Mutational analysis of a nanobody against a Streptomycetaceae helicase associated domain-containing protein

Target, possibly a single domain of the full protein: APLGAFERGVAALAQYKAREGSVTVPRGHVERLEDGSEVKLGVFLSNSKSRRAKLTADRLQALAGLGLEWAAQEGAA

Starting binder, a 113-residue nanobody (VHH): DVQLQASGGGSVQAGGSLRLSCVASQNLSRFYLLGWYRQVPGSQRERVALIVLEETDYAGSVEGRFTISRDNAKNSIYLQMNNLKPEDSAVYYCRAEGRNQYWGQGTQVTVSS

A model of the two together, with the target as the first chain:
């Protein structure tokens, strides 16, 4: 089975970052993964940011580790 | 900086098994995408297996035969390759990605009929 939607988003961001050198992704950007599938990466990131409080600690840490500043900010303090 | 050292390649007859290892110079918890890729000369590097967070994914050509795993205590990523076929012959590269992307140097796998 393929990766779940969040994991596909993480893989897409990692791929984009490796190619572009940045995690600043245009809002409408669609990233094509190695298996030919497409991820609406701009939407994925916007949704993840808006739903930050509902992300599990592991998911938030993954986005922060990939370089998203809003994911690295202390949200609970 | 992070270094990845791949090993475990070699020559094996079809139907055989190999286990690839990739040792990272830092704790694996820093990395949210770990994987193995392979490349035949003249072709693009292709995904073989990934761990993204706690989920695994495999290329269709290796599903059921290969297993990716990690051992955080040893800072290591593994690829267990069973029922090997000649078309699995390639240089295998490990990958770790977090804030930055890192690749191992590659290890040659050769499967003969």
């Amino acid at each position: 089975a393929p990766l779940g939607a969040f994991e596909r988003g993480v893989a897409a961001l990692a791929q984009y970052k490796a190619r572009e050198g940045s995690v600043t992704v245009p809002r409408g950007h669609v990233e094509r993964l190695e298996d030919g599938s497409e991820v609406k990466l701009g939407v994925f990131l916007s949704n993840s940011k808006s739903r930050r409080a509902k992300l599990t600690a592991d998911r938030l840490q993954a986005l922060a580790g990939l370089g998203l500043e809003w994911a690295a900010q202390e949200g609970a303090a | 900086d992070v270094q990845l050292q791949a090993s475990g390649g070699g020559s094996v007859q079809a139907g055989g098994s190999l286990r690839l290892s990739c040792v990272a110079s830092q704790n694996l918890s820093r990395f949210y995408l770990l994987g193995w890729y392979r490349q035949v000369p003249g072709s693009q590097r292709e995904r073989v297996a990934l761990i993204v967070l706690e989920e695994t994914d495999y290329a269709g050509s290796v599903e059921g035969r290969f297993t990716i795993s990690r051992d955080n205590a040893k800072n290591s990523i593994y690829l267990q390759m069973n029922n090997l076929k000649p078309e699995d012959s390639a240089v295998y590269y490990c990958r770790a990605e977090g804030r930055n992307q890192y690749w191992g140097q590659g290890t040659q796998v050769t499967v003969s009929s």

The site on the target is mostly helical. One stretch supplies F6, E7, V10, A11, A14, K17 and A18, and another runs from D58 to L66. Loops add A1 to G4, G67 and the acidic pair E34 and D35. Both chains are numbered sequentially, without an antibody numbering scheme.

In the starting binder, CDR1 places Y32 against target Q61, A62 and G65, and L33 against target A11. CDR2 covers target L3, F6, E7 and V10, CDR3 reaches target A14, K17 and G65, and framework Y37 rests on target E34. All structures and outcomes here are computed predictions, and no binding has been measured. Each round mutates the baseline, meaning the best binder so far, and is compared with it.

Round 1. The Y32W+R99K variant is predicted to be a weaker binder than the starting baseline. Tryptophan enlarges the CDR1 ring that lies on target Q61, A62 and G65, while lysine replaces a CDR3 arginine whose backbone hydrogen-bonds to target K17 and G65. The variant cannot be placed reliably on the target, so its contacts are unknown, and neither mutation can be blamed alone.

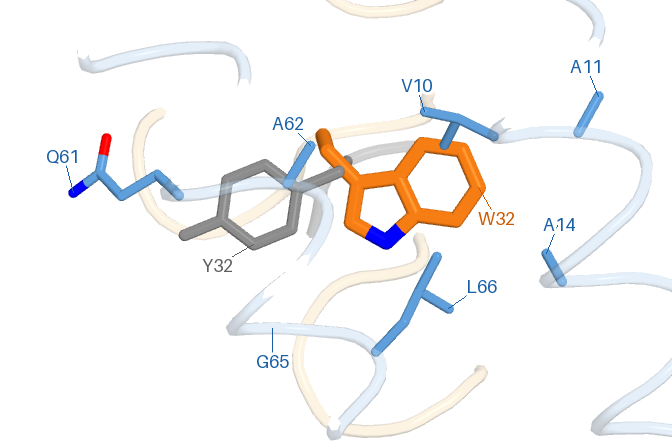
Y32W near target Q61, A62 and G65, with the old side chain gray, the new one orange and target residues blue. Dashes in these pictures mark polar contacts in a single prediction; a bond that most other predictions lack is treated as absent in the text.

Round 2. Judged against the baseline, Y32L+L53Y confers diminished predicted binding. Position 32 loses its aromatic ring, and the CDR2 leucine resting on target F6 and E7 becomes a larger, more polar tyrosine. Either change could spoil a close fit, but the modelled complex is too uncertain to show how.

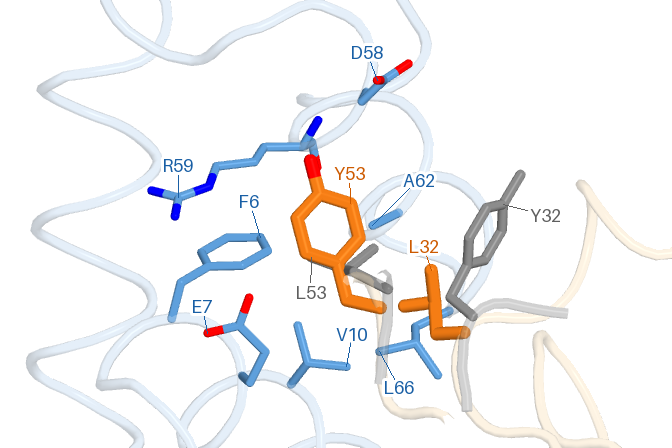
L53Y and Y32L with target F6, E7, V10 and A62.

Round 3. The L33V variant is predicted to bind the target far more strongly than the baseline. Leucine at this CDR1 position lies against target A11, whereas the shorter valine only grazes target V10 and A14. Such light contact does not itself explain the gain; a compact side chain may let the neighbouring loops settle better against the alanine-rich helix. L33V is carried forward.

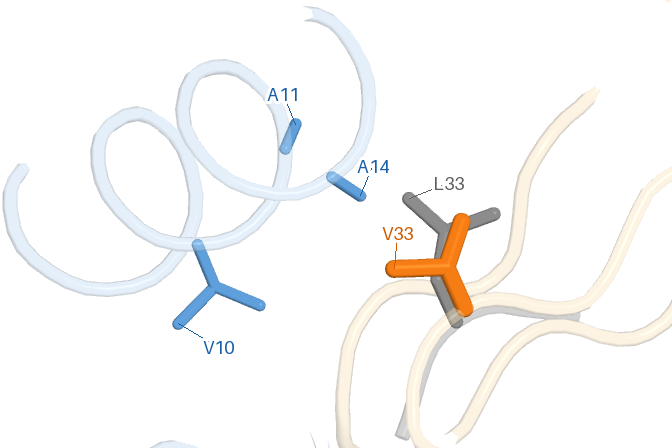
L33V beside target V10, A11 and A14.

Round 4. For E54R+D57E, the predicted effect on binding is favorable. In CDR2, E54 has no stable partner, but R54 forms a salt bridge with target D58. E57, like the aspartate before it, lies on target L3 near the negative charge of target D35, and binder E97 regains its contact with target A14. The new charge pair is the likelier cause, although this round does not separate the two mutations. Both join the baseline.

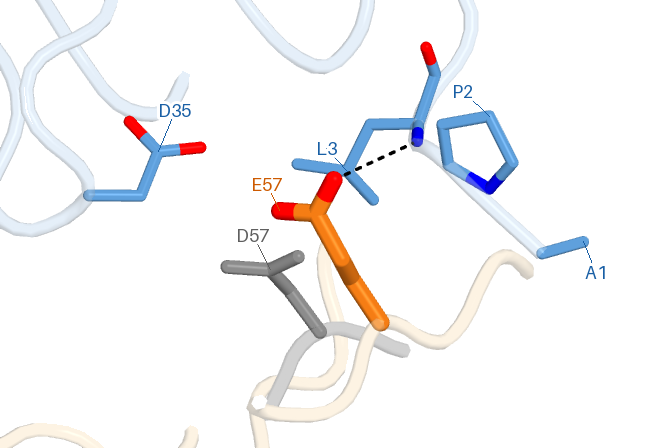
D57E with target A1, P2, L3 and D35.

Round 5. Predicted affinity for R54P+E57D is severely compromised. Position 57 reverts to aspartate, while proline removes the side chain that pairs with target D58 and restricts the CDR2 backbone. No dependable binding geometry emerges, so a lost salt bridge and a distorted loop are only plausible explanations.

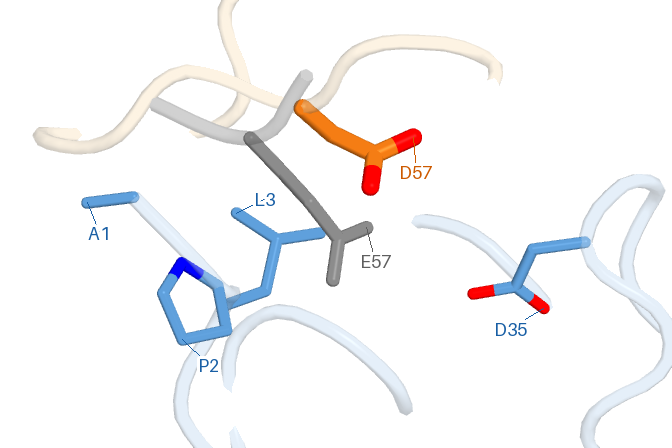
E57D with target A1, P2, L3 and D35.

Round 6. With R54S, modelled binding worsens. Serine is short and neutral, and it makes no lasting contact where arginine bridges to target D58. Because binder E57 is unchanged, this round isolates position 54 and supports the inference that the salt bridge contributes.

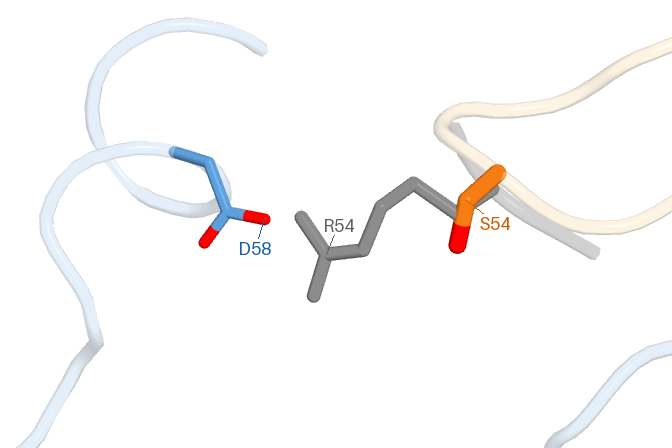
R54S and target D58.

Round 7. The Y32L+V52I variant is predicted to be a much weaker binder than the baseline. V52 in CDR2 nestles among target L3, E7 and V10, where the extra carbon of isoleucine may not fit, and Y32L again removes the ring lying along target Q61, A62 and G65. The variant has no trustworthy placement, and the share of each mutation is unresolved.

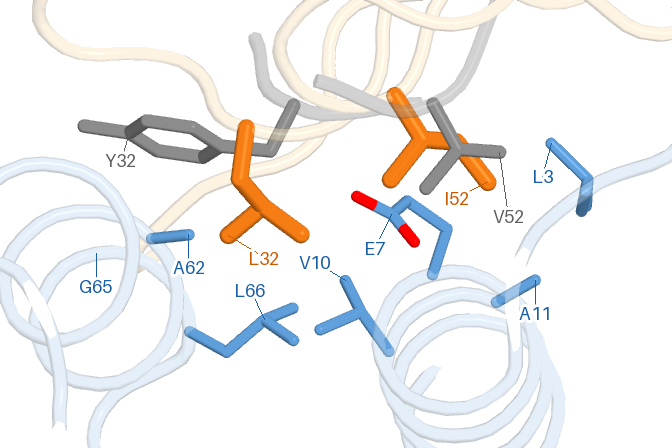
V52I and Y32L with target L3, E7, V10, A62 and G65.

Round 8. Judged against the baseline, V52I+T56P confers sharply diminished predicted binding. Binder T56 only brushes target A1 and L3, but proline there could reshape CDR2, while isoleucine could crowd the contact with target L3, E7 and V10. The predicted arrangement is too doubtful to confirm either idea.

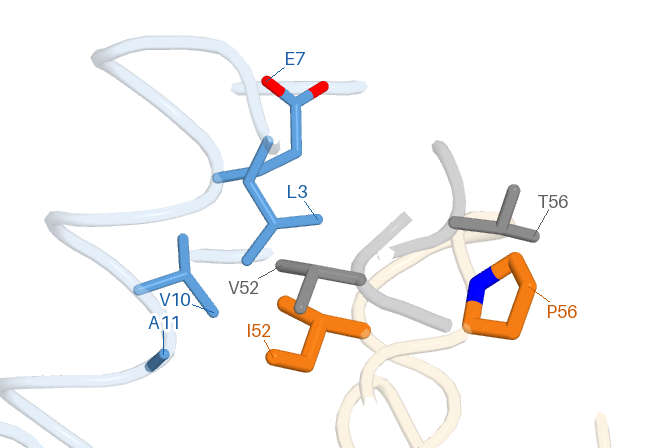
V52I and T56P with target L3, E7, V10 and A11.

Round 9. The Y32R variant is expected to bind less strongly than the baseline. Arginine keeps the contacts with target Q61, A62 and G65, reaches target L66 and hydrogen-bonds to the backbone of Q61. The backbone of binder G98 also gains a hydrogen bond to target K17. These additions do not explain the decline; possibly a rigid, flat ring suits this helix surface better than a flexible, charged chain.

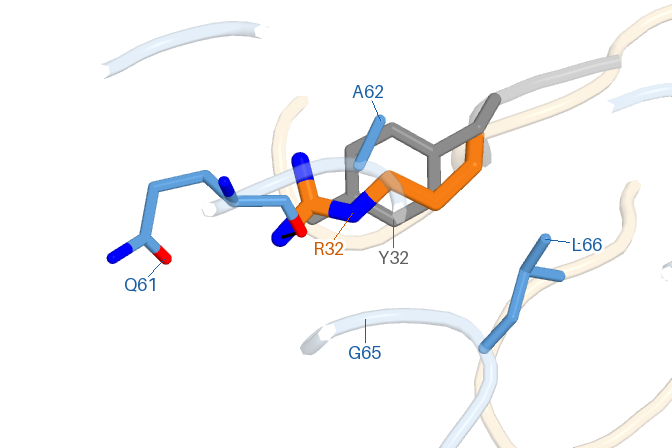
Y32R with target Q61, A62, G65 and L66.

Round 10. For R95I, the computed effect on binding is strongly unfavorable. R95, at the base of CDR3, makes only glancing contact with target A18, and isoleucine makes none that persists. So small a change in contact does not account for the loss, which may reflect a role for arginine in supporting the loop or complementing the target's acidic residues.

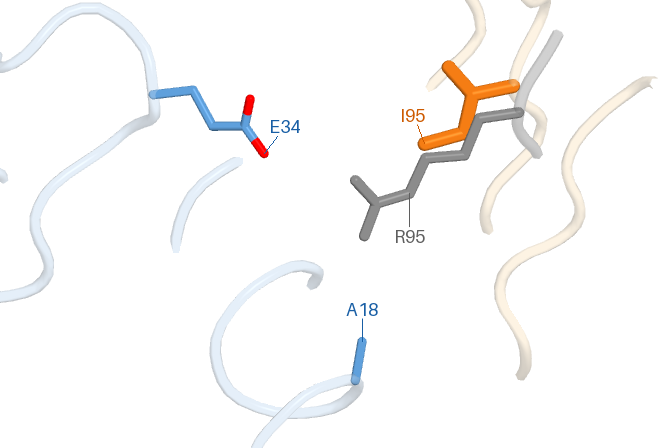
R95I with target A18 and E34.

Round 11. Predicted affinity for E57I is compromised. Isoleucine retains the contact with target L3 and removes a negative charge near target D35, and the backbone of binder G98 gains a hydrogen bond to target K17. The contacts therefore leave the result unexplained. Removing an apparent charge repulsion does not guarantee an improvement.

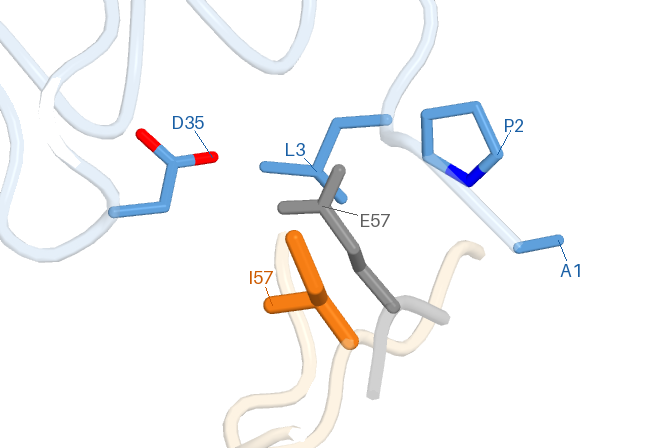
E57I with target A1, P2, L3 and D35.

Round 12. With E55L+R99L, modelled binding holds at about the baseline level. In CDR2, L55 gives up a hydrogen bond to the backbone of target G4, but removes the like charge beside target E7 and lies against both L3 and E7. In CDR3, L99 keeps the backbone hydrogen bond to target K17 and adds packing and a backbone hydrogen bond with target G65. Gains and losses may cancel, and the baseline is unchanged.

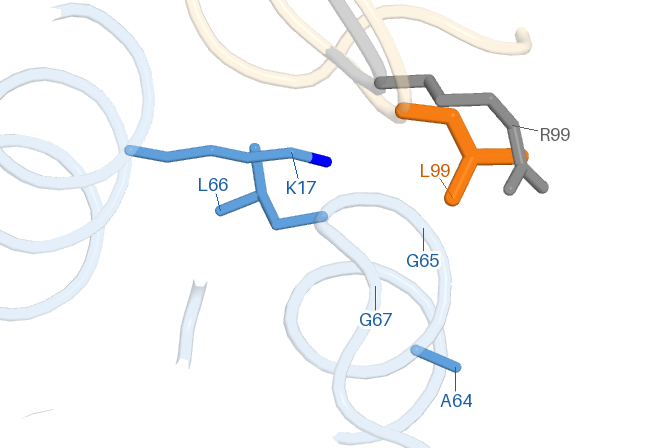
R99L with target K17, A64, G65 and L66.

Round 13. The Y32W+V52I variant is predicted to be a far weaker binder than the baseline. Both mutations add bulk at existing contacts, one facing target Q61, A62 and G65 and the other facing target L3, E7 and V10. Crowding is a reasonable inference, though there is no reliable complex in which to check it.

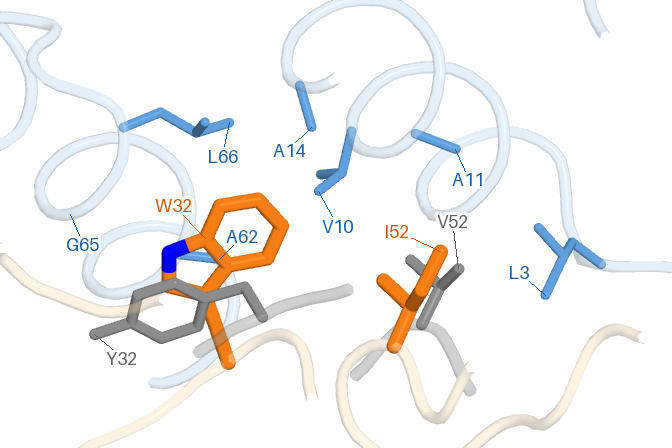
Y32W and V52I with target L3, V10, A62 and G65.

Round 14. Judged against the baseline, T56F confers diminished predicted binding. Threonine skims target A1 and L3, and the much larger phenylalanine adds only a faint contact with target P2. The backbone of binder G98 gains a hydrogen bond to target K17, without net benefit. The end of the target chain probably offers too little surface to bury an aromatic ring.

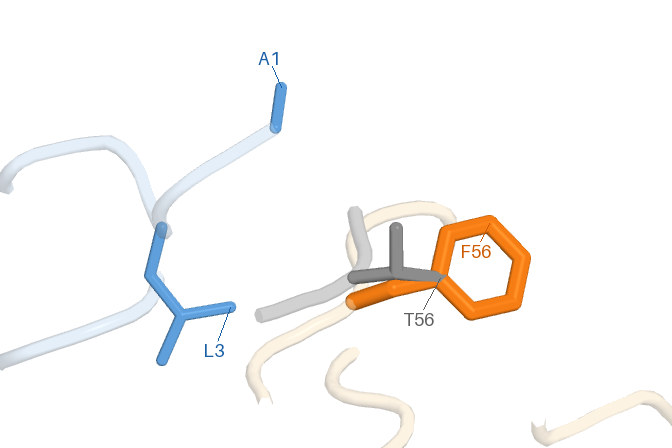
T56F beside target A1 and L3.

Round 15. The V33D+E55M variant is expected to bind far less strongly than the baseline. In this baseline V33 rests against target A14, so aspartate would bring a charge to a nonpolar patch. Methionine cannot reproduce the hydrogen bond from E55 to target G4. Since leucine at 55 is tolerated in round 12, V33D is the stronger suspect, but it is not isolated and the variant's placement is uncertain.

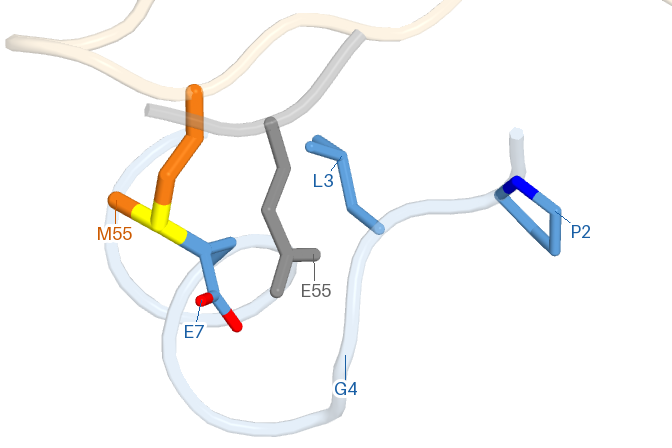
E55M with target P2, L3, G4 and E7.

Round 16. For L53K, the predicted effect on binding is strongly unfavorable. Leucine sits against target F6, E7 and A62, and the lysine variant yields no credible bound arrangement. Although target E7 and D58 are nearby, this position appears to need hydrophobic packing more than a complementary charge.

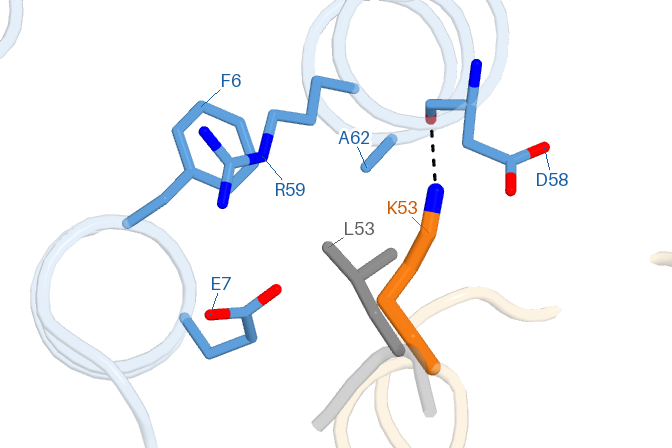
L53K with target F6, E7, D58, R59 and A62.

Round 17. Predicted affinity for V52I+R99Q is severely compromised, and the new contacts cannot be assigned. Binder R99 holds target K17 through its backbone, which glutamine could also do. V52I, facing target L3, E7 and V10, has now accompanied a large loss with four different partners. This suggests a tight size limit at position 52, although none of these rounds tests it alone.

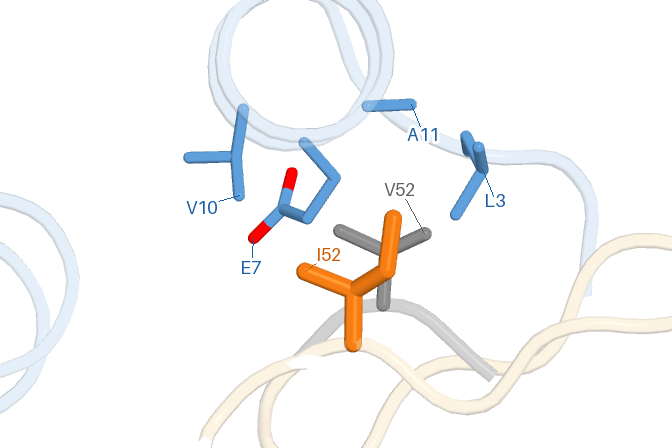
V52I with target L3, E7, V10 and A11.

Round 18. With E97H, modelled binding improves greatly. Histidine at this CDR3 position lies on target A14, as glutamate does, and binder V33 gains firm contact with target V10. A largely neutral ring probably suits the nonpolar helix face better than a carboxylate, which is costly to strip of water. E97H joins the baseline.

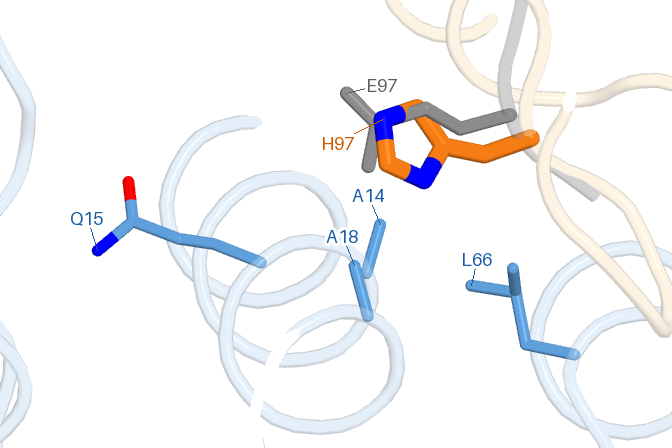
E97H with target A14, Q15, A18 and L66.

Round 19. The E55L+R99V variant is predicted to be a much weaker binder than the baseline. It alters the residues that hydrogen-bond to target G4, K17 and G65, and it cannot be positioned with confidence. The contrast with round 12 suggests that beta-branched valine disturbs the backbone at 99 where leucine does not. However, the baseline now also carries H97, so the comparison is imperfect.

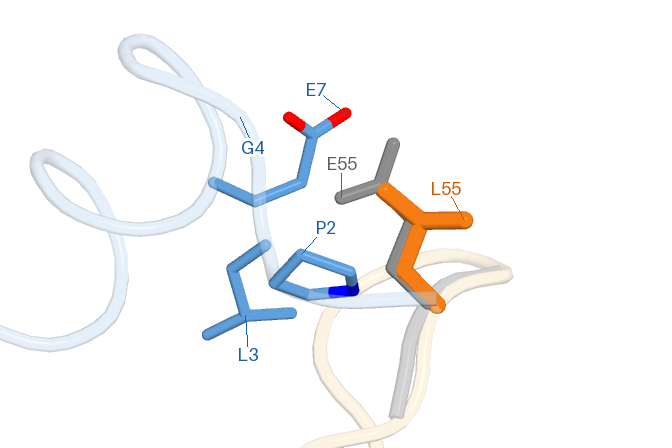
E55L with target P2, L3, G4 and E7.

The best design overall is that of round 18, L33V+E54R+D57E+E97H. Its interface is modelled with confidence, and its predicted binding is far better than that of the starting nanobody.

Final sequence: DVQLQASGGGSVQAGGSLRLSCVASQNLSRFYVLGWYRQVPGSQRERVALIVLRETEYAGSVEGRFTISRDNAKNSIYLQMNNLKPEDSAVYYCRAHGRNQYWGQGTQVTVSS

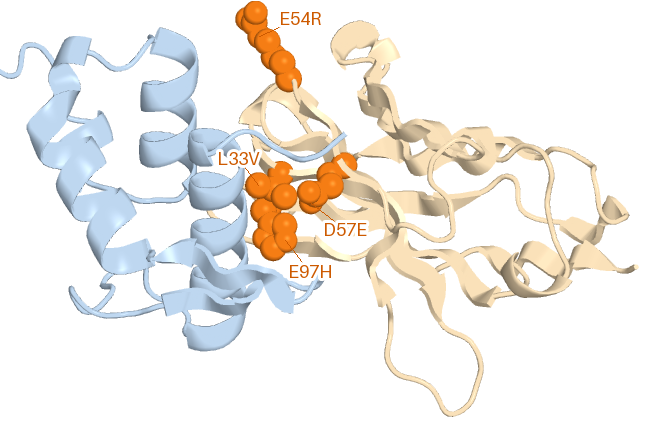
The whole final complex, with the target pale blue, the binder pale orange and the side chains that differ from the start as orange spheres.

Against this target, the predictions favor closely fitted, uncharged side chains at the centre of the interface. Binder position 33 does best with a compact valine over target V10 and A14, and position 97 with histidine in place of glutamate over target A14. They also favor keeping the binder's aromatic Y32 on target Q61, A62 and G65, its small V52 among target L3, E7 and V10, and its hydrophobic L53 against target F6, E7 and A62.

Around this centre, the predictions favor a positive residue at binder position 54 to pair with target D58, and retention of binder T56, E57 and R95 despite their modest or imperfect contacts. Binder position 99 engages target K17 and G65 through its backbone and tolerates leucine, at least alongside E55L. In the final model, framework Y37 and R47 also meet target E34, framework E63 hydrogen-bonds to target A1, and binder Q101 lies on target A18, though none of these is tested by mutation.

The predictions disfavor arginine at binder position 32, lysine at 53 and an aromatic ring at 56. On the weaker evidence of paired mutations, they also disfavor a negative charge at 33, extra bulk at 52, proline at 54 or 56, and valine at 99. Added contacts alone are a poor guide at this site, where the size and polarity of each side chain appear to matter more.